The target was a PE domain-containing protein from Nocardioides, and the sequence used may represent a single domain of it. The site considered here lay on its helices and comprised both nonpolar and polar side chains.

Target sequence: MSGEVRVDPPSLRRLATELDDVITLLAAAQQSISDSDTQADAFSPSGQPLAYAFLGAIEYAGNDAYEQAAQVASIQRRLNRTADQWEEAEEASTVRVIR

The binder was a nanobody (VHH) of 126 residues, with the starting sequence: DVQLVESGGGLVQAGGSLRVSCAASGRTYYLYTMGWFRQAPGKEREFVAAILLKDGSTYYADSVKGRFTISRDSAKNTVYLQMNSLKPEDTAVYYCAATDNGSVAFIDRGLLYAYWGQGTQVTVSS

Here is the predicted structure of the unmutated complex.
């Protein structure tokens, strides 16, 4: 059994379930970004332009993590739908009696 | 294939109460979270509440905490939103939604919800 990989409905569903962890990691990354935020009033007057750039970068990074999580959820959905289609095809084949 | 059907919407006076429900049918074994979003005219859809089907944990938007309660029956395929102390600003179409992944991350973000109902109108008169 060296190097053989089995791809079947249960393995597709396990992969989809394992992708839950990726969504959780993206949320943790977003939280870490939010925890690093700095209020604009914590900067000196000469530092205000940098504060605005920093706050803008934090907002962009948080939105990116959310969009990536949505893409991962879409992949999970496709894996589960593929497993459903495979199982339906197998059921149709095994129910054929005949001829 | 999962279908979500809301019911219980209607007209109620400010300060009153209303209970809406959402029944899930079809391939429901995929479902992990069920929740409610609402959309008032001219506004973006916003998160209201969610409940995890696994353990019953609940999550609420700040604007409804203390007034709304989400719950589920023992069958785990129907959820309820009990809305008390209603205000005119609660007027909206209330949508039931469900996730098909096991993460609670981004539970207040609609893009992560795979299944949506048609909505039920809740109108609160002053």
């Amino acid at each position: 059994m060296s190097g053989e990989v089995r791809v079947d409905p249960p393995s597709l569903r396990r992969l989809a379930t394992e992708l839950d962890d990726v969504i959780t990691l993206l949320a943790a990354a977003q939280q870490s970004i939010s925890d690093s935020d700095t209020q604009a009033d914590a900067f000196s007057p000469s530092g205000q332009p940098l504060a605005y750039a920093f706050l803008g970068a934090i907002e962009y990074a948080g939105n990116d993590a959310y969009e990536q999580a949505a893409q991962v959820a879409s992949i999970q959905r496709r894996l589960n739908r593929t497993a459903d289609q495979w199982e339906e095809a197998e059921e149709a084949s095994t129910v054929r009696v005949i001829r | 294939d999962v279908q979500l059907v809301e019911s219980g919407g209607g007209l109620v006076q400010a300060g009153g109460s209303l209970r809406v429900s959402c029944a899930a049918s079809g391939r429901t074994y995929y479902l992990y979270t069920m929740g409610w979003f609402r959309q008032a005219p001219g506004k973006e859809r916003e998160f209201v509440a969610a409940i995890l089907l696994k353990d019953g944990s609940t999550y609420y938007a700040d604007s409804v905490k203390g007034r709304f309660t989400i719950s589920r029956d023992s069958a785990k395929n129907t959820v309820y939103l009990q809305m008390n102390s209603l205000k005119p600003e609660d007027t909206a179409v209330y949508y039931c939604a469900a996730t098909d992944n096991g993460s609670v991350a981004f539970i207040d973000r609609g893009l992560l919800y795979a299944y949506w109902g048609q909505g039920t109108q809740v109108t609160v008169s002053s």

All structures and effects reported here came from computer modelling of the interface, and none was measured. Residues were numbered sequentially along each chain, not by an antibody convention. Each variant was made from and compared with the best design up to that point, termed the template. The first template was the starting design, for which no binding orientation could be predicted reliably.

In the binder's third complementarity-determining loop (CDR3), Asn101 to Phe, Gly102 to Lys and Phe106 to Leu replaced residues whose contacts were unknown. Carrying these substitutions, the binder was predicted to bind worse than the template. Its placement remained uncertain, so no contact explained the loss.

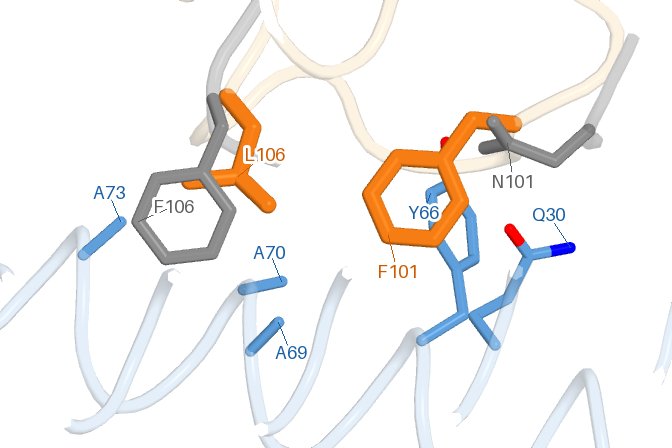
Phe106 to Leu and Asn101 to Phe near target Gln30, Tyr66 and Ala69 (old binder overlaid on the new pose), with old side chains gray, new ones orange and target residues blue. Throughout, dashed lines are the polar contacts of just the one model drawn; some don't hold up in repeat predictions, and the text doesn't count them.

Gly102 to Asp, Leu111 to Phe and Ala114 to Ile enlarged three CDR3 residues with no assigned partners. Assessed against the target, this variant showed a loss in predicted affinity. No dependable complex emerged to suggest a cause.

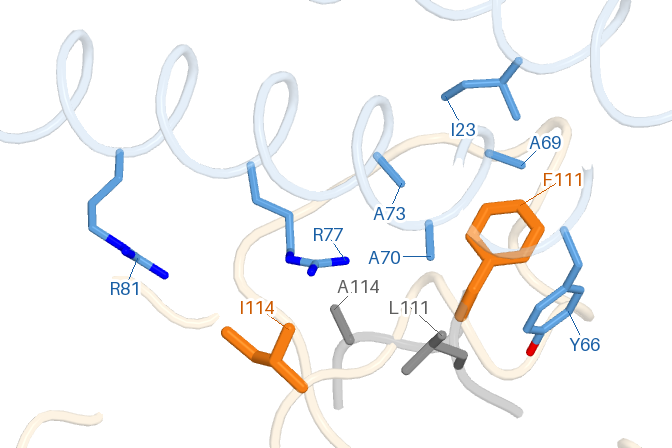
Leu111 to Phe and Ala114 to Ile, with target Ile23, Tyr66, Ala70 and Arg77.

Gly102 to Tyr, Ser103 to Leu and Arg109 to Ser also altered CDR3 positions of undefined contact. Relative to the template, the binder was impaired in modelled binding. The added aromatic and aliphatic surface did not settle its orientation.

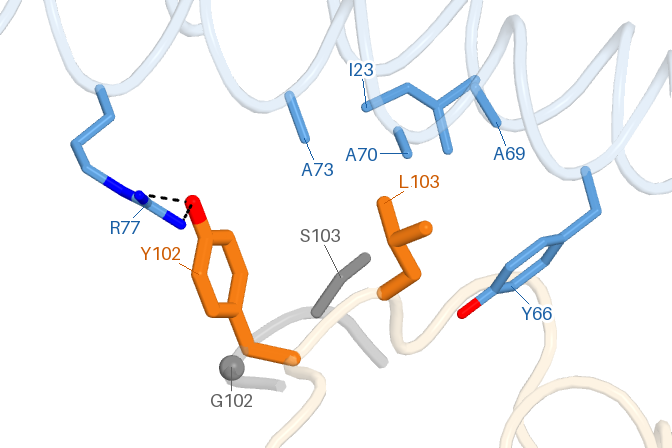
Ser103 to Leu and Gly102 to Tyr near target Ile23, Tyr66 and Ala73, with the old binder overlaid on the new pose.

Asn101 to Val, Arg109 to His and Gly110 to Pro were combined in the same loop, again without known partners. With them, the binder was expected to bind much like the template. Although proline restricts a backbone far more than glycine, the docking stayed unresolved, and the template was kept.

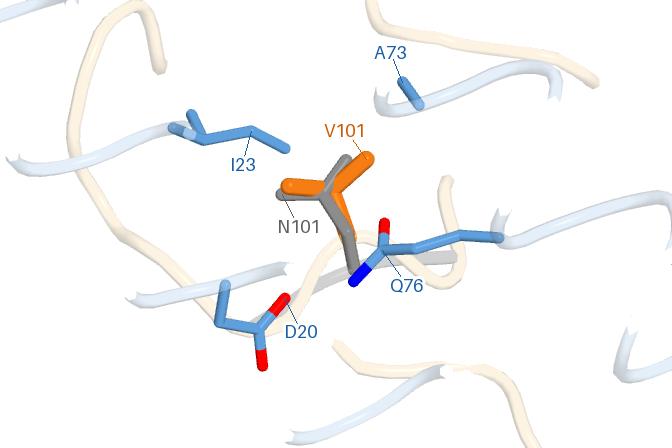
Asn101 to Val, with target Asp20, Ile23, Ala73 and Gln76.

Ala114 to Glu placed a negative charge near the end of CDR3, where the surroundings of the alanine were undetermined. The variant gave a computed loss in affinity. The loss belonged to this substitution alone, but its structural basis was unclear.

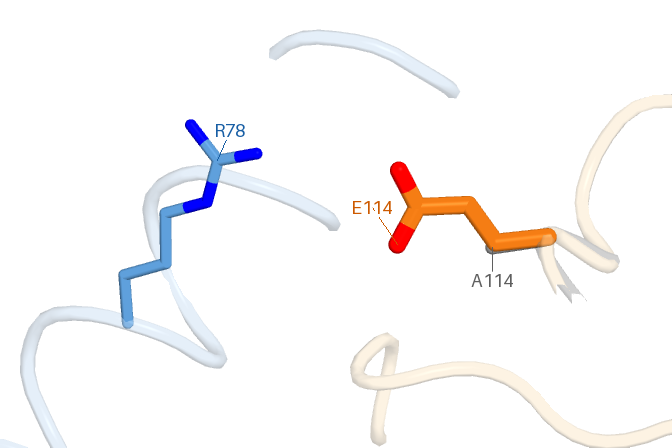
Ala114 to Glu near target Arg78, with the old binder overlaid on the new pose.

Ala105 to Trp, Phe106 to Thr and Leu111 to Val redistributed bulk among CDR3 residues with no established contacts. Predicted binding was impaired in relation to the template. The geometry was too uncertain to implicate any one change.

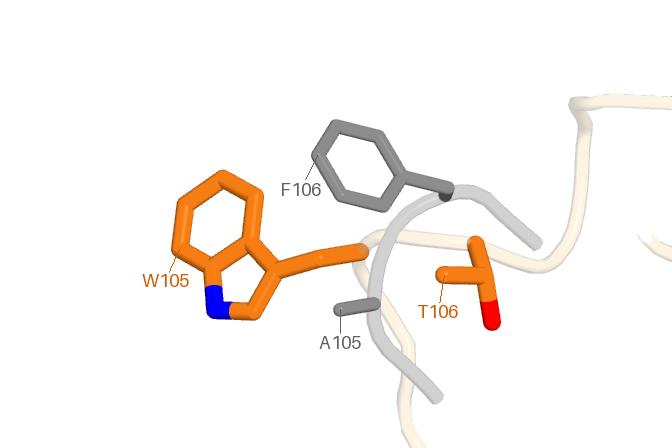
Phe106 to Thr and Ala105 to Trp, with the old binder overlaid on the new pose and no target residue near enough to draw.

Asp100 to Glu lengthened an acidic CDR3 side chain whose partners were unknown. Carrying it, the binder was predicted to bind about as well as the template. It still could not be positioned reliably, and the starting design remained the template.

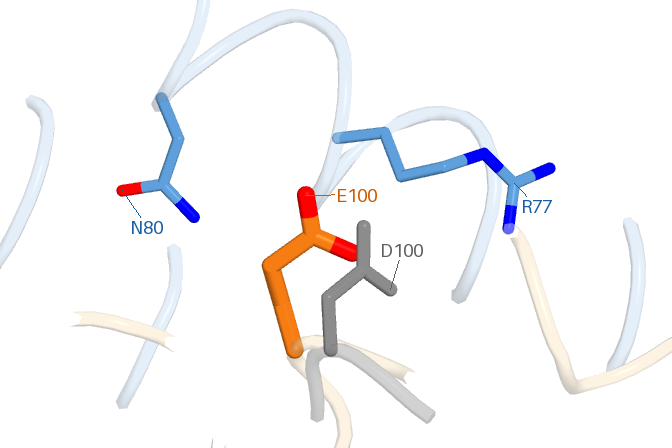
Asp100 to Glu, with target Arg77 and Asn80.

Leu112 to Met exchanged a branched CDR3 side chain, also without assigned contacts, for an unbranched one. The variant showed a gain in predicted affinity and became the template. The binder now took a defined position, with Met112 resting against target Ile23, Tyr66, Ala69 and Ala70. Flexible methionine probably conformed to this nonpolar patch better than leucine did.

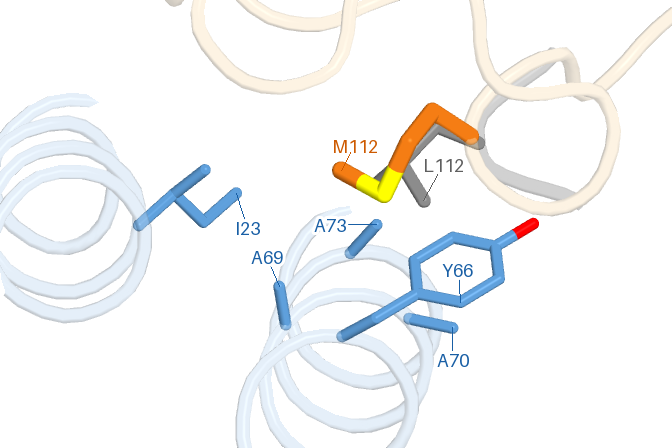
Leu112 to Met, with target Ile23, Tyr66, Ala69, Ala70 and Ala73.

Tyr30 to Ser in CDR1 was combined with Arg109 to Tyr and Ala114 to Gly in CDR3. Tyr30 had hydrogen-bonded to target Asp84, while Arg109 and Ala114 had lain against target Tyr66 and Arg77, respectively. Modelled binding was greatly improved, and all three substitutions were carried forward. Ser30 met target Asn80, Tyr109 kept the contact with target Tyr66, and Gly114 only grazed target Arg77.

Elsewhere, binder Tyr32 gained a hydrogen bond to target Thr17, and binder Asp100 traded a salt bridge with target Arg77 for contact with Gln76 and a hydrogen bond to Asn80. Binder Asp1 and Asn101 lost their interactions with target Arg81 and Gln76, respectively. The smaller residues at 30 and 114 may have let the binder reseat, although no substitution was isolated.

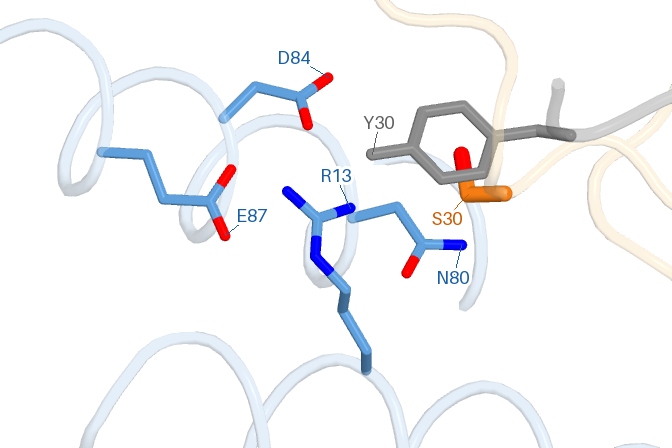
Tyr30 to Ser, with target Arg13, Asn80, Asp84 and Glu87.

Arg27 to Lys in CDR1 accompanied Ser103 to Asn and Phe106 to Tyr. Arg27 had touched target Asp84, near the like charge of target Arg13. Ser103 had contacted target Asp20 and Ile23 and hydrogen-bonded to Thr24, and Phe106 had nestled among target Ile23, Leu26, Ala27, Ala65, Tyr66 and Ala69. The binder was predicted to bind far worse than the template and no longer had a defined orientation. Even conservative changes can disturb a close fit, and a hydroxyl in the nonpolar surroundings of position 106 was one plausible cause.

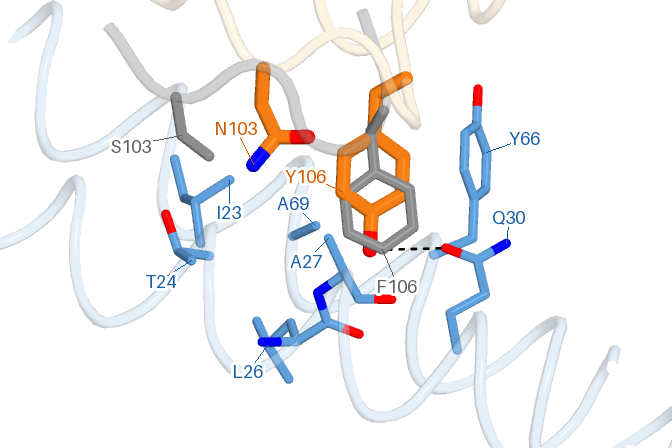
Phe106 to Tyr and Ser103 to Asn, with target Ile23, Thr24, Leu26 and Tyr66.

Tyr109 to Asn replaced the CDR3 ring that had leaned on target Tyr66 with a short amide. The variant gave a loss in computed affinity. Asn109 scarcely reached the target tyrosine, suggesting that this position benefited from a side chain large enough to lie against it.

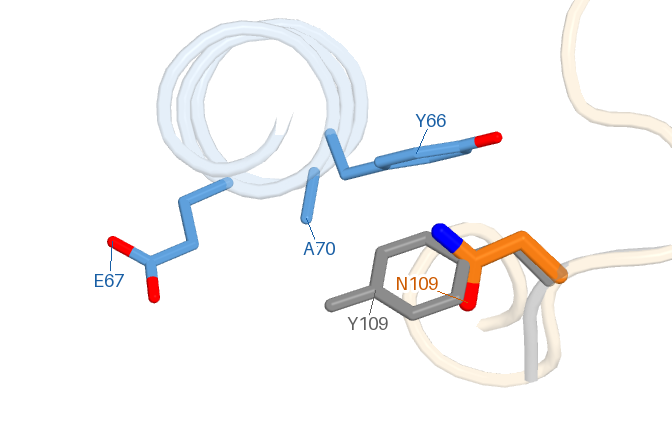
Tyr109 to Asn, with target Tyr66, Glu67 and Ala70.

Tyr115 to Ala shortened a residue at the end of CDR3 that had rested on target Arg77. Relative to the template, predicted binding was impaired. Alanine made no persistent contact, so the ring had probably supplied useful packing against the long arginine side chain.

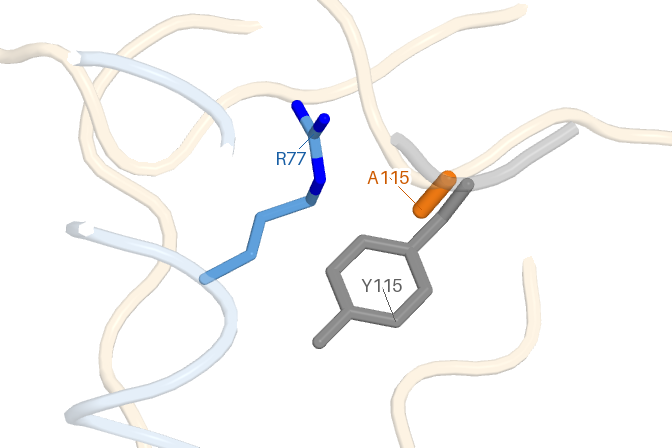
Tyr115 to Ala, with target Arg77.

Arg27 to Gln, Tyr109 to Phe and Tyr115 to Trp changed residues that had contacted target Asp84, Tyr66 and Arg77, respectively. Carrying them, the binder was expected to bind far worse than the template. Its placement became unreliable, and the effects of the missing charge, the missing hydroxyl and the larger ring could not be separated.

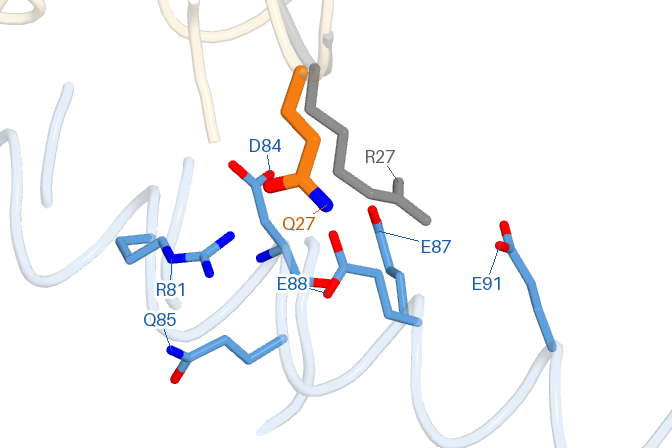
Arg27 to Gln near target Asp84, Glu87 and Glu88, with the variant overlaid on the earlier design's pose.

Tyr29 to Arg and Ser30 to Phe in CDR1 were joined by Phe106 to Tyr. Tyr29 had lain along target Arg13 and hydrogen-bonded to it and to Glu87, Ser30 had touched target Asn80, and Phe106 had occupied the nonpolar patch. The variant showed a large loss in predicted affinity. Arg29 found no stable partner, Phe30 met target Arg13, and binder Asp1 paired with target Arg81. Tyr106 hydrogen-bonded to target Gln30 but lost Leu26 and Ala65. Repulsion between binder Arg29 and target Arg13, and poorer seating of the ring at 106, may both have contributed.

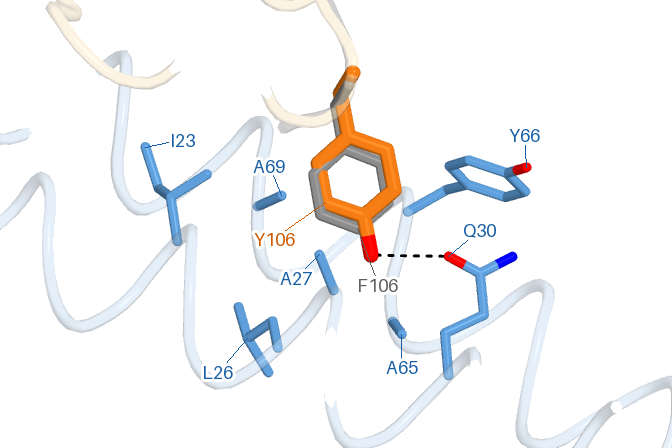
Phe106 to Tyr, with target Ile23, Leu26, Gln30, Ala65 and Tyr66.

Ser30 to Tyr, Tyr109 to Arg and Met112 to Leu restored three starting residues. Ser30 had contacted target Asn80, Tyr109 target Tyr66, and Met112 target Ile23, Ala69 and Ala73. Modelled binding was severely impaired relative to the template. Tyr30 hydrogen-bonded to target Arg13, Arg109 stayed on target Tyr66, and Leu112 lay against target Tyr66, Ala69 and Ala70. Binder Leu111 also engaged target Tyr66, but binder Tyr32, Asp100 and Phe106 lost target Thr17, Gln76 and Ala65, respectively, suggesting a shifted interface. Gly114, the only remaining difference from the start, evidently could not sustain the earlier gains alone.

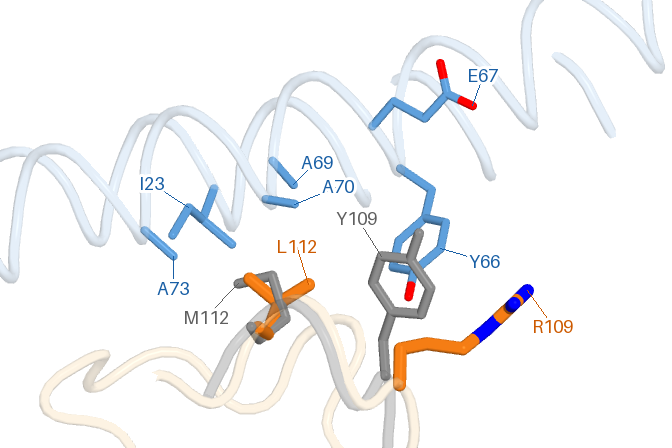
Met112 to Leu and Tyr109 to Arg, with target Ile23, Tyr66, Ala69 and Ala73.

Tyr29 to Thr, Asp100 to Gly and Leu111 to Pro spanned both loops. Tyr29 had bonded to target Arg13 and Glu87, Asp100 had engaged target Gln76, Arg77 and Asn80, and Leu111 had only brushed target Ala70. The binder was predicted to bind far worse than the template. Thr29 made no lasting contact, while Gly100 and Pro111 just reached target Gln76 and Ala70, respectively. Binder Tyr32 lost its hydrogen bond, and new contacts from binder Asp1 and Met112 did not compensate. Removal of the polar interactions at 29 and 100 was a likely cause, although proline may also have strained the loop.

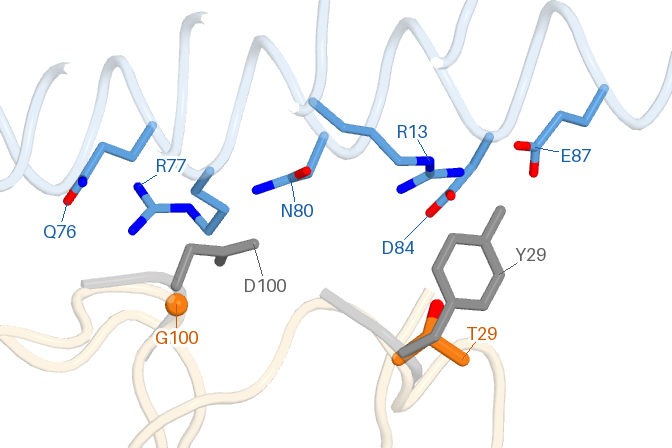
Asp100 to Gly and Tyr29 to Thr, with target Arg13, Gln76, Asn80 and Glu87.

Tyr32 to Arg in CDR1 was combined with Asn101 to Thr and Leu111 to Gly. Tyr32 had hydrogen-bonded to target Thr17, Asn101 had touched target Ile23, and Leu111 had made marginal contact with target Ala70. The variant gave a gain in computed affinity and became the template. Thr101 retained target Ile23 and added a hydrogen bond to Gln76, whereas Arg32 and Gly111 only skimmed target Thr17 and Ala70. Threonine, offering both a methyl and a hydroxyl group, may have suited this boundary between nonpolar and polar surface, but it was not tested alone.

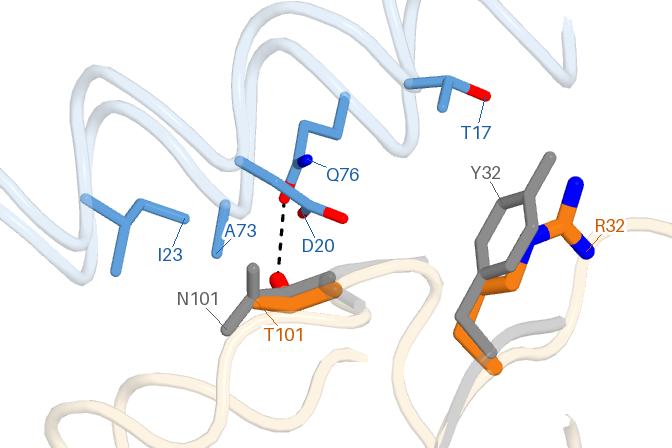
Asn101 to Thr and Tyr32 to Arg, with target Thr17, Ile23 and Gln76.

Asp108 to Glu extended a CDR3 residue that had no consistent target partner. In relation to the template, predicted binding was essentially unchanged, and the substitution was not retained. Glu108 made only glancing contact with target Tyr66, consistent with a peripheral position.

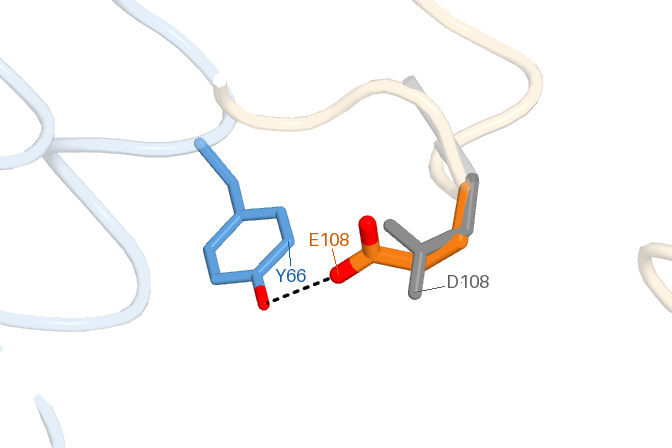
Asp108 to Glu, with target Tyr66.

The best design overall carried Tyr30 to Ser, Tyr32 to Arg, Asn101 to Thr, Arg109 to Tyr, Leu111 to Gly, Leu112 to Met and Ala114 to Gly. It was predicted to bind far better than the starting design, and its interface was modelled with moderate confidence.

Final sequence: DVQLVESGGGLVQAGGSLRVSCAASGRTYSLRTMGWFRQAPGKEREFVAAILLKDGSTYYADSVKGRFTISRDSAKNTVYLQMNSLKPEDTAVYYCAATDTGSVAFIDYGGMYGYWGQGTQVTVSS

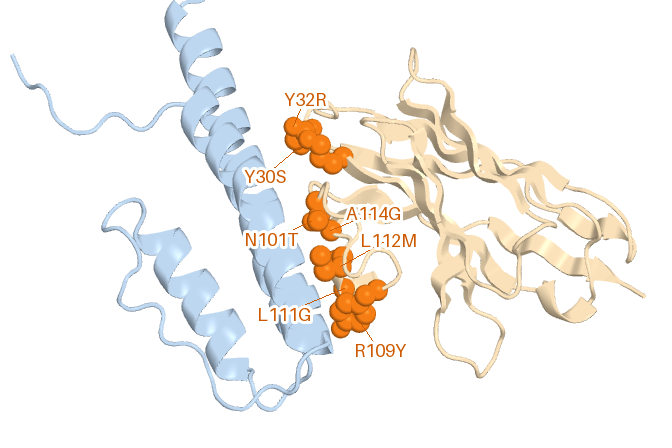
The whole final complex, with the target pale blue, the binder pale orange and side chains differing from the start shown as orange spheres.

Taken together, the predictions favored a CDR3 that covered the nonpolar patch around target Ile23, Tyr66 and Ala69, with phenylalanine at binder position 106, flexible methionine at 112 and a supporting contact from Ala105. Tyrosines at 109 and 115 flanked this core against target Tyr66 and Arg77, and Tyr109 also hydrogen-bonded to target Glu67 in the final model. The preferences at 109, 112 and 115 rested on single substitutions, whereas the others were inferred from combined changes and modelled contacts.

Around the core, the predictions favored compact polar residues. Binder Asp100, Thr101 and Ser103 hydrogen-bonded to target Asn80, Gln76 and Thr24, respectively, and the Gly102 backbone to target Asp20. In CDR1, the favored arrangement had Arg27 forming salt bridges with target Glu87 and Glu88, Tyr29 hydrogen-bonding to target Arg13 and Asp84, and a small Ser30 beside target Asn80. The predictions argued against short side chains at 109 and 115, leucine at 112 and glutamate at 114. Less directly, they disfavored an aromatic ring at 30, glycine at 100 and replacement of binder Arg27, Tyr29, Gly102 or Phe106, even by a change as modest as phenylalanine to tyrosine.